Minibinder designs against a DUF4183 domain-containing protein from Bacillales

Target sequence: MGHKKQNKIIKKTFIDFLPPSGCPDIYPGRRPAPKPTNVLKTDTSTYYAIAEEGQRIYTNENALNDHGEGVILDPNEASYYNLFINGVMQPHQIYELSSGFLYLKSEDLPLKGSPIILQFVIIKSF

Starting binder, 66 residues: SKSEELLKRLERQIKRAFKILIKAIKKYAKNGDDEDIKKHLKKAFKIFIIAVKDYLEEYLRAKRNQ

Backbone model:
Amino acid sequence: MGHKKQNKIIKKTFIDFLPPSGCPDIYPGRRPAPKPTNVLKTDTSTYYAIAEEGQRIYTNENALNDHGEGVILDPNEASYYNLFINGVMQPHQIYELSSGFLYLKSEDLPLKGSPIILQFVIIKSF
Amino acid sequence: SKSEELLKRLERQIKRAFKILIKAIKKYAKNGDDEDIKKHLKKAFKIFIIAVKDYLEEYLRAKRNQ
């Protein structure tokens, strides 16, 4: 199986000037109806780090002190998770995740200084 | 040199991987019948072996190019 095509970090979208994801659609004249009663609440835990030259392994020690939860959760305890490098969502094939560590499997690595964000989403039941 | 800097980075990766592996072994010793702990230990072993392999490959490459 050829890992080479999917072994690279997605470094850029097609548009460099894309605003950060989550530009809210805020216009008071178009407020949505109240949310349906079947919408489930979520807890979100975010681990934030800055890429270092040549580094594949990120642990809780690499967490930025004043950002996020500072902990890489056990992926089995989250409903789903995402890895963002420079704001770009990465496919699961290019990394390995387990409690307390993130391992980047890609052939290339993030440039030094690139923000690394692991987002863990826990969907709550009623 | 660039090769010496790369080897130092790869050595740091081995040290990180080793720390992770030791913690995983300790968790396994306490709770070895938990499937998630077993999977965690297997992942920790895998990344340690890869870190050592990456160091050795660079060491040998650098030696051939001297």

The site was mostly strand and loop. Binder helix 1 lay along target residues Glu53 to Thr59 and reached Phe101, while helix 2 met the target's Leu97 to Tyr103 and its helical Asn76.

All structures and binding effects described here were predicted computationally, and none was measured in a laboratory. Each candidate carried swaps in the binder and was compared with the baseline, the best design up to that point.

1. His40→Ser + Ile47→Ala was predicted to bind much more weakly. In helix 2, His40 had hydrogen-bonded to target Ser98 and rested against Ser99 and Phe101, while Ile47 had covered Phe101 and Tyr103. The smaller side chains probably left these rings exposed, although no reliable complex emerged.

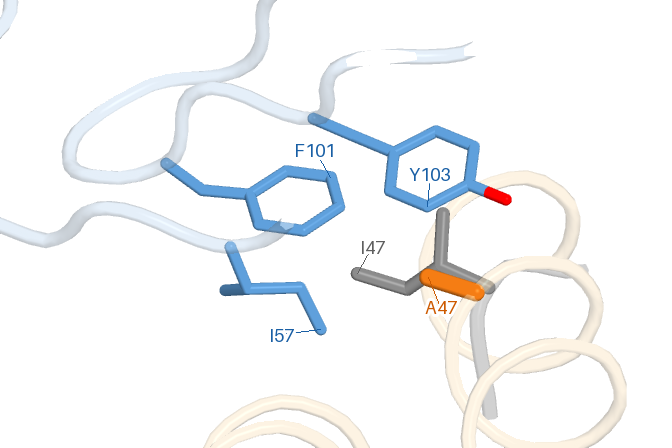
Ile47→Ala near target Ile57, Phe101 and Tyr103, with the old side chain gray, the new one orange and the target blue. Each close-up shows one of several predicted models, with close polar atoms joined by dashes; the description keeps to bonds found in a majority of the models.

2. With Lys27→His + His40→Ile, predicted affinity decreased sharply, and the binder could not be placed with confidence. Lys27, in helix 1, had only grazed target Ser99. Isoleucine cannot reproduce His40's hydrogen bond to target Ser98, making that swap the likelier cause.

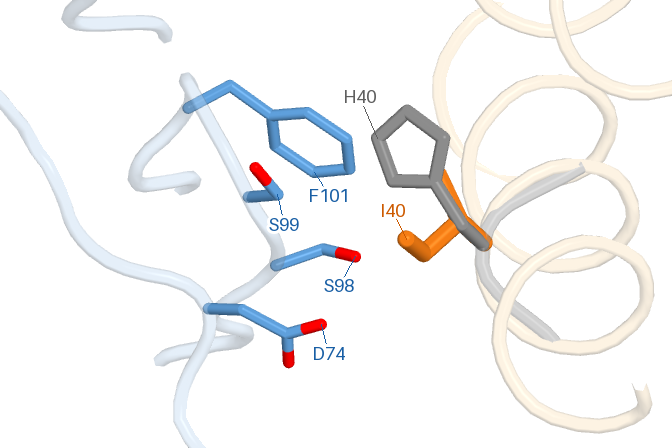
His40→Ile laid onto the earlier design's pose, near target Asp74, Ser98, Ser99 and Phe101.

3. His40→Gly + Ile50→Ala was strongly disfavored by the calculation, which left the binding geometry uncertain. Ile50, in helix 2, had only brushed target Tyr103. Glycine removed His40's polar ring and may also have loosened the helix.

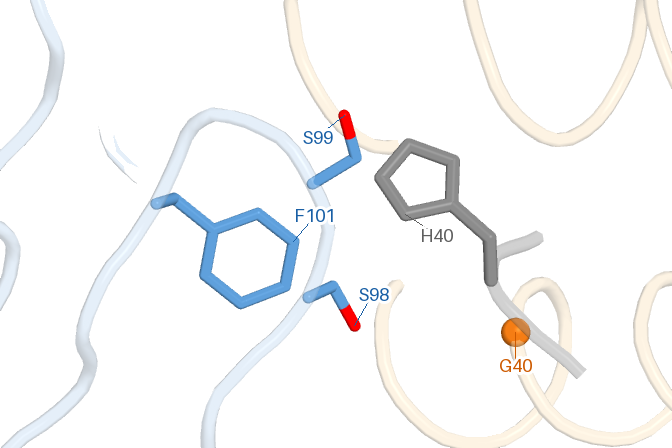
His40→Gly near target Ser98, Ser99 and Phe101.

4. Arg16→Ile + Ile47→Phe was inferior by the score. In helix 1, Ile16 kept contact with target Ile57 but lost the arginine's hydrogen bond and packing with Gln55. Phe47 reached target Glu96 as well as Phe101 and Tyr103, but the wider coverage brought the pair no net benefit.

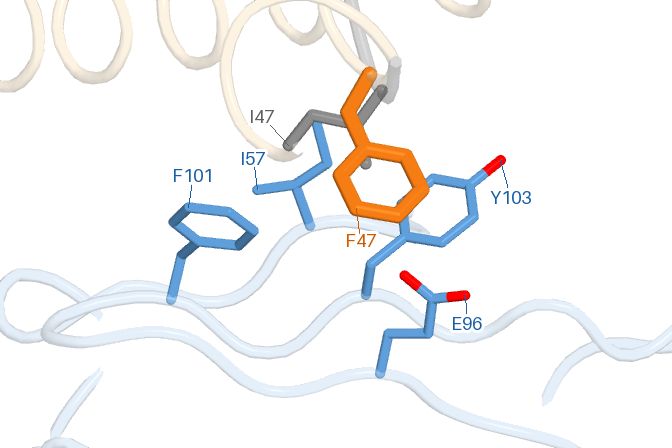
Ile47→Phe near target Ile57, Glu96, Phe101 and Tyr103.

5. Ile20→Thr + Asp36→Ser was predicted to bind far more weakly. In helix 1, Ile20 had spanned target Thr59 and Phe101; the smaller, polar threonine reached only Phe101. Ser36, in helix 2, traded target Asn76 for a hydrogen bond to the previously repelling Asp74. Binder Gln13 lost its bond to target Gly54's backbone, and new packing elsewhere evidently did not compensate.

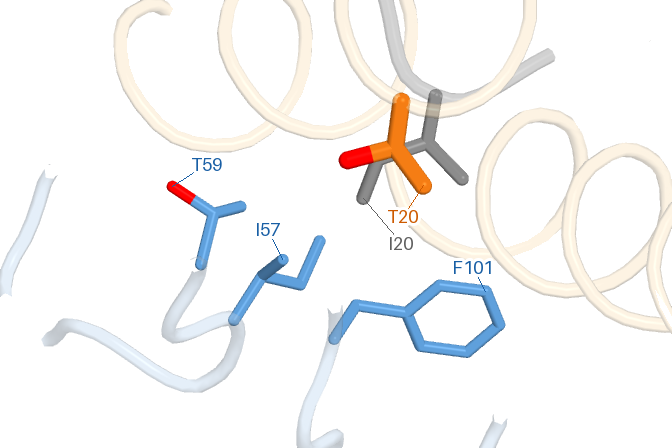
Ile20→Thr near target Ile57, Thr59 and Phe101.

6. Arg16→Thr + Lys43→Leu was predicted to bind more tightly and became the baseline. Thr16 gave up target Gln55 but kept Ile57. In helix 2, Leu43 exchanged a hydrogen bond to target Leu97's backbone for packing against Glu96 and Phe101, plausibly a better use of that aromatic surface. Binder Asp36 also ceased to crowd the like-charged target Asp74. Neither swap was tested alone.

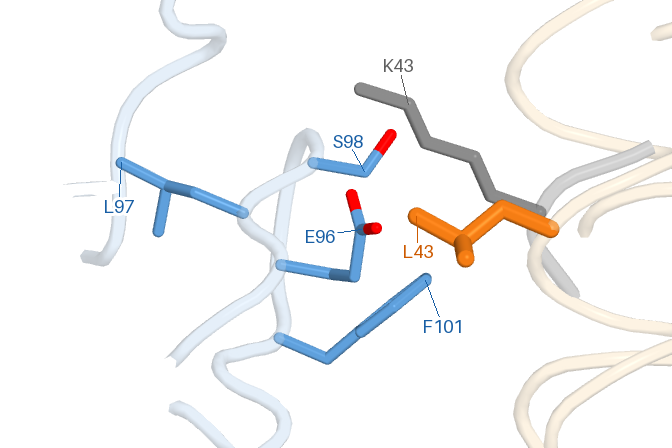
Lys43→Leu near target Glu96, Leu97, Ser98 and Phe101.

7. For Thr16→Phe + Lys27→Leu, predicted affinity fell steeply, and no dependable arrangement was found. Lys27 had been peripheral, whereas Thr16 had sat against target Ile57, where a rigid ring may not have fitted.

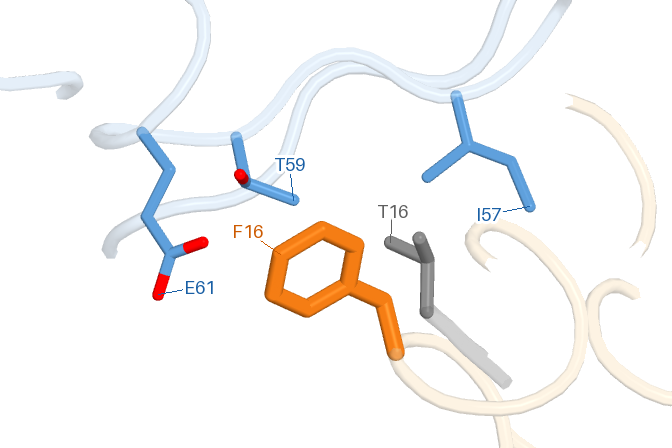
Thr16→Phe near target Ile57, Thr59 and Glu61.

8. The calculation disfavored Lys19→Glu + Ile47→Ser. Glu19, in helix 1, lost the lysine's faint contact with the acidic target Glu61. Ser47 touched target Ile57 and Tyr103 but left Phe101, probably weakening the hydrophobic center. Binder Arg9 moved from target Glu53 to a salt bridge with Glu52, while binder Ile20 lost target Thr59.

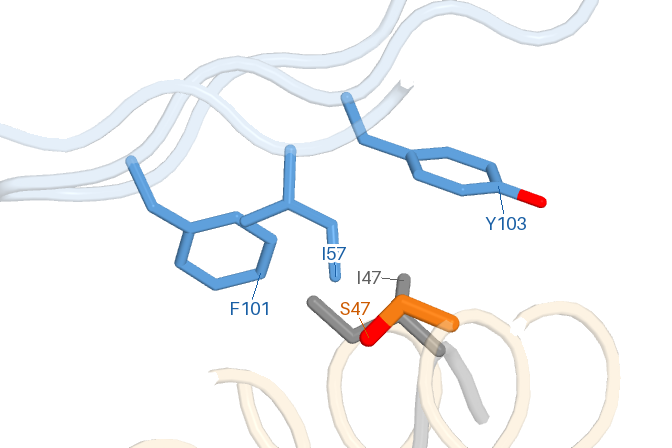
Ile47→Ser near target Ile57, Phe101 and Tyr103.

9. Ile20→Val + Leu43→Ile was far inferior by the score. Both side chains still met target Phe101, but Val20 lost Thr59 and Ile43 lost Glu96. Although both swaps were conservative, reach and branching apparently mattered as well as hydrophobicity.

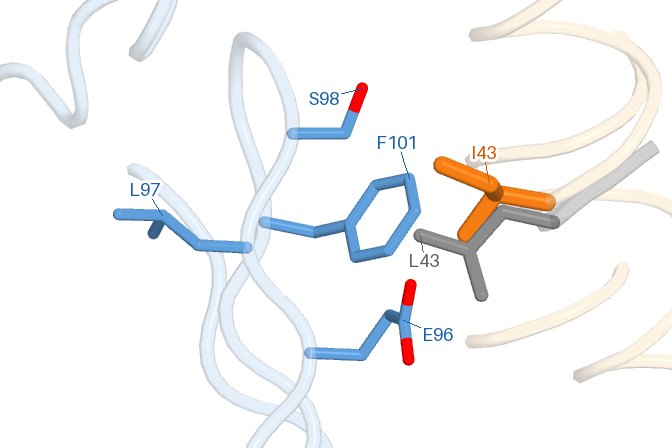
Leu43→Ile near target Glu96, Leu97, Ser98 and Phe101.

10. With Ile14→Val + Asp36→Asn, predicted affinity increased, and both swaps were carried forward. Position 14, in helix 1, had no lasting target contact before or after. Asn36 stayed against target Asn76 without the aspartate's hydrogen bond. A neutral amide may have suited the neighborhood of target Asp74, but the contacts did not explain the gain.

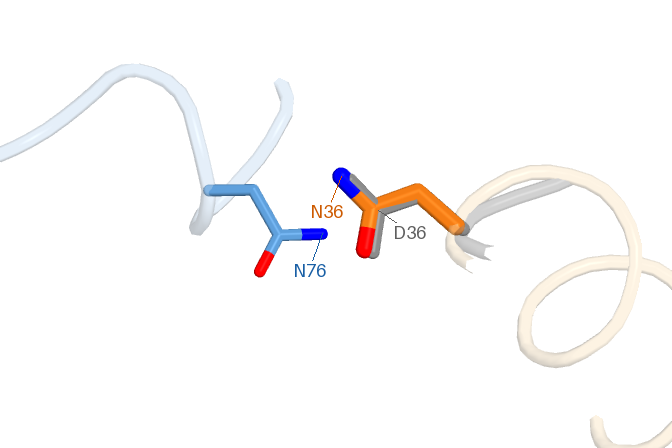
Asp36→Asn near target Asn76.

11. Thr16→Tyr + Leu43→Tyr was heavily disfavored by the calculation and yielded no trustworthy complex. Thr16 had fitted against target Ile57, and Leu43 against Glu96 and Phe101. Bulky rings at either position could have kept the helices from seating.

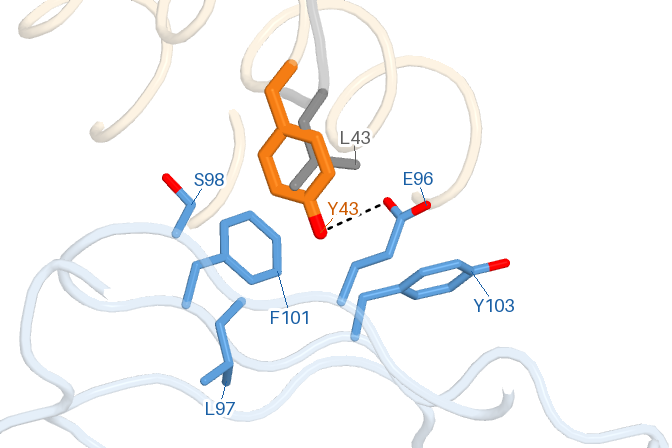
Leu43→Tyr near target Glu96, Leu97, Ser98, Phe101 and Tyr103.

12. Ile20→His + Asp54→Glu was predicted to bind much more weakly, with its placement unresolved. Binder Asp54, in helix 2, had made no persistent target contact. Suspicion therefore fell on the polar histidine, which replaced Ile20's nonpolar packing against target Thr59 and Phe101.

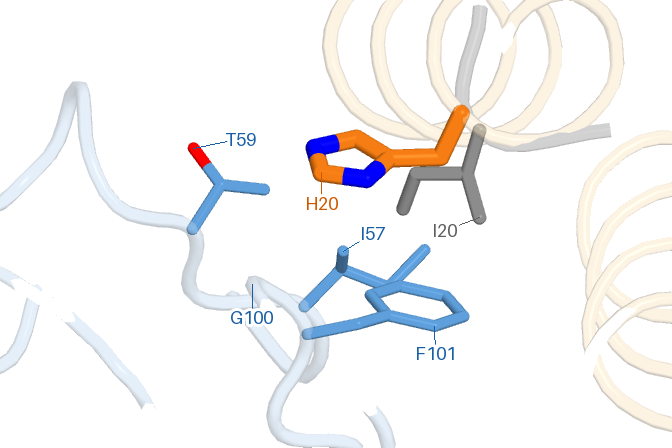
Ile20→His near target Ile57, Thr59, Gly100 and Phe101.

13. Gln13→Arg + Leu43→Phe brought a large decrease in predicted affinity. In helix 1, Gln13 had hydrogen-bonded to the backbone of target Gly54, Arg56 and Ile57; arginine bonded to Gln55 instead. Phe43 spread onto target Leu97, Ser98 and Tyr103, but the binder shifted, separating its Arg9 from target Glu53 and its His40 from Phe101. Lost backbone bonds and added bulk may both have contributed.

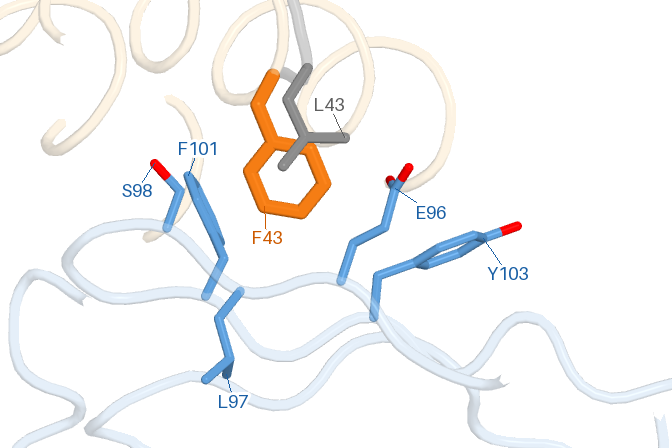
Leu43→Phe near target Glu96, Leu97, Ser98, Phe101 and Tyr103.

14. Arg9→Gln + Ala17→Gly, both in helix 1, was superior by the score and became the baseline. Gln9 left target Glu53 to lie against Gly54 and hydrogen-bond to Gln55. Gly17, like the alanine, only skimmed target Ile57. Binder Ile50 now rested on target Tyr103, and binder Asp54 formed a salt bridge with target Arg56. Either swap might have let helix 2 settle closer.

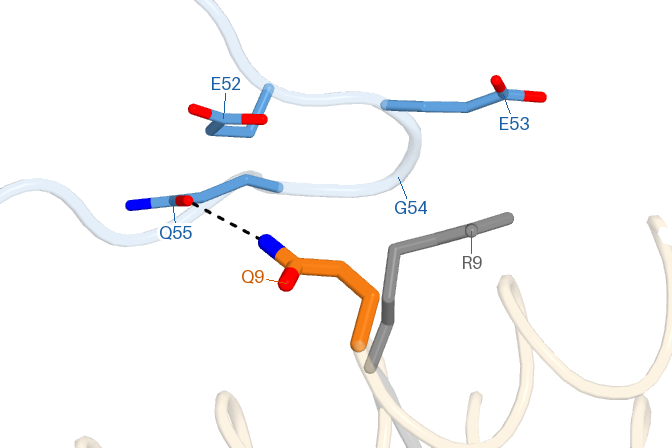
Arg9→Gln near target Glu52, Glu53, Gly54 and Gln55.

15. Ile20→Leu + Asp54→Gln was predicted to bind more weakly. Leu20 preserved the contacts with target Thr59 and Phe101. Neutral Gln54 only grazed target Arg56 and Tyr103, so the lost salt bridge was the more evident explanation, although leucine's different shape could have contributed.

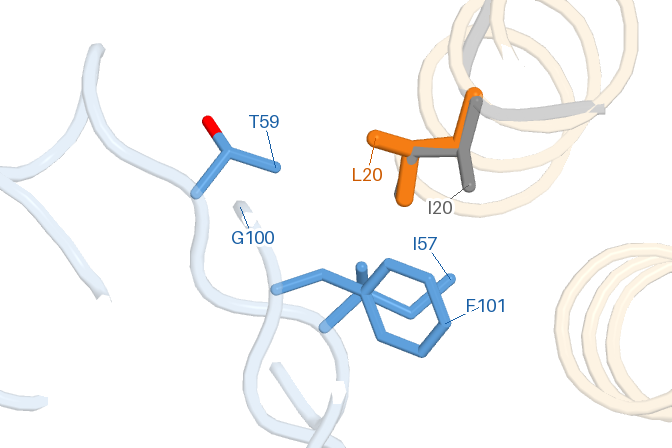
Ile20→Leu near target Ile57, Thr59, Gly100 and Phe101.

16. The calculation strongly disfavored Leu43→Phe + Ala44→Val, both in helix 2. Phe43 added target Tyr103 to its contacts, and Val44 pressed on Phe101, which alanine had hardly reached. Binder Leu6 and Leu10 met the target's Glu53–Gly54 loop, but binder Thr16 lost target Ile57. The extra bulk may have tilted the binder.

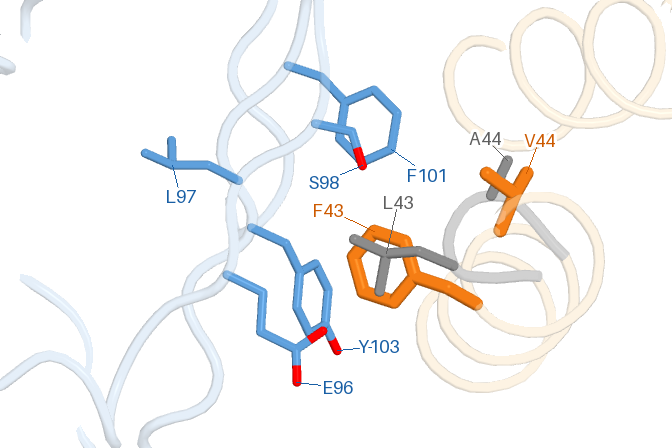
Leu43→Phe + Ala44→Val near target Glu96, Leu97, Ser98, Phe101 and Tyr103.

Candidate 14 was the best overall, with a confidently modelled interface and much tighter predicted binding than the start. It carried Arg9→Gln + Ile14→Val + Arg16→Thr + Ala17→Gly + Asp36→Asn + Lys43→Leu.

Final sequence: SKSEELLKQLERQVKTGFKILIKAIKKYAKNGDDENIKKHLKLAFKIFIIAVKDYLEEYLRAKRNQ

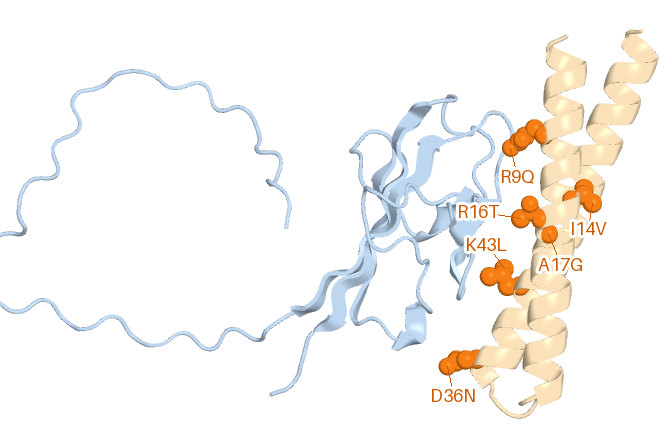
The final complex, with the target pale blue, the binder pale orange and side chains that differ from the start as orange spheres.

Because swaps always came in pairs, preferences at single positions remained inferences. The predictions favored medium-sized aliphatic side chains around target Phe101: binder Ile20 also reaching Thr59, Leu43 reaching Glu96, and Ile47 reaching Ile57 and Tyr103. Binder Ile50 extended the cover of target Tyr103, and compact Thr16 sat on target Ile57.

Around this center they favored polar partners: binder Gln9 for target Gln55, Gln13 for the backbone of target Arg56 and Ile57, His40 for target Ser98, and acidic Asp54 for target Arg56. Binder Asn36 faced target Asn76 and was hydrogen-bonded to it in the final model.

The predictions argued against aromatic rings at binder positions 16, 43 and 47, smaller or polar residues at 20 and 47, isoleucine at 43, and replacing Gln13, His40 or Asp54. Added contact did not raise predicted affinity when it came at the expense of these pairings.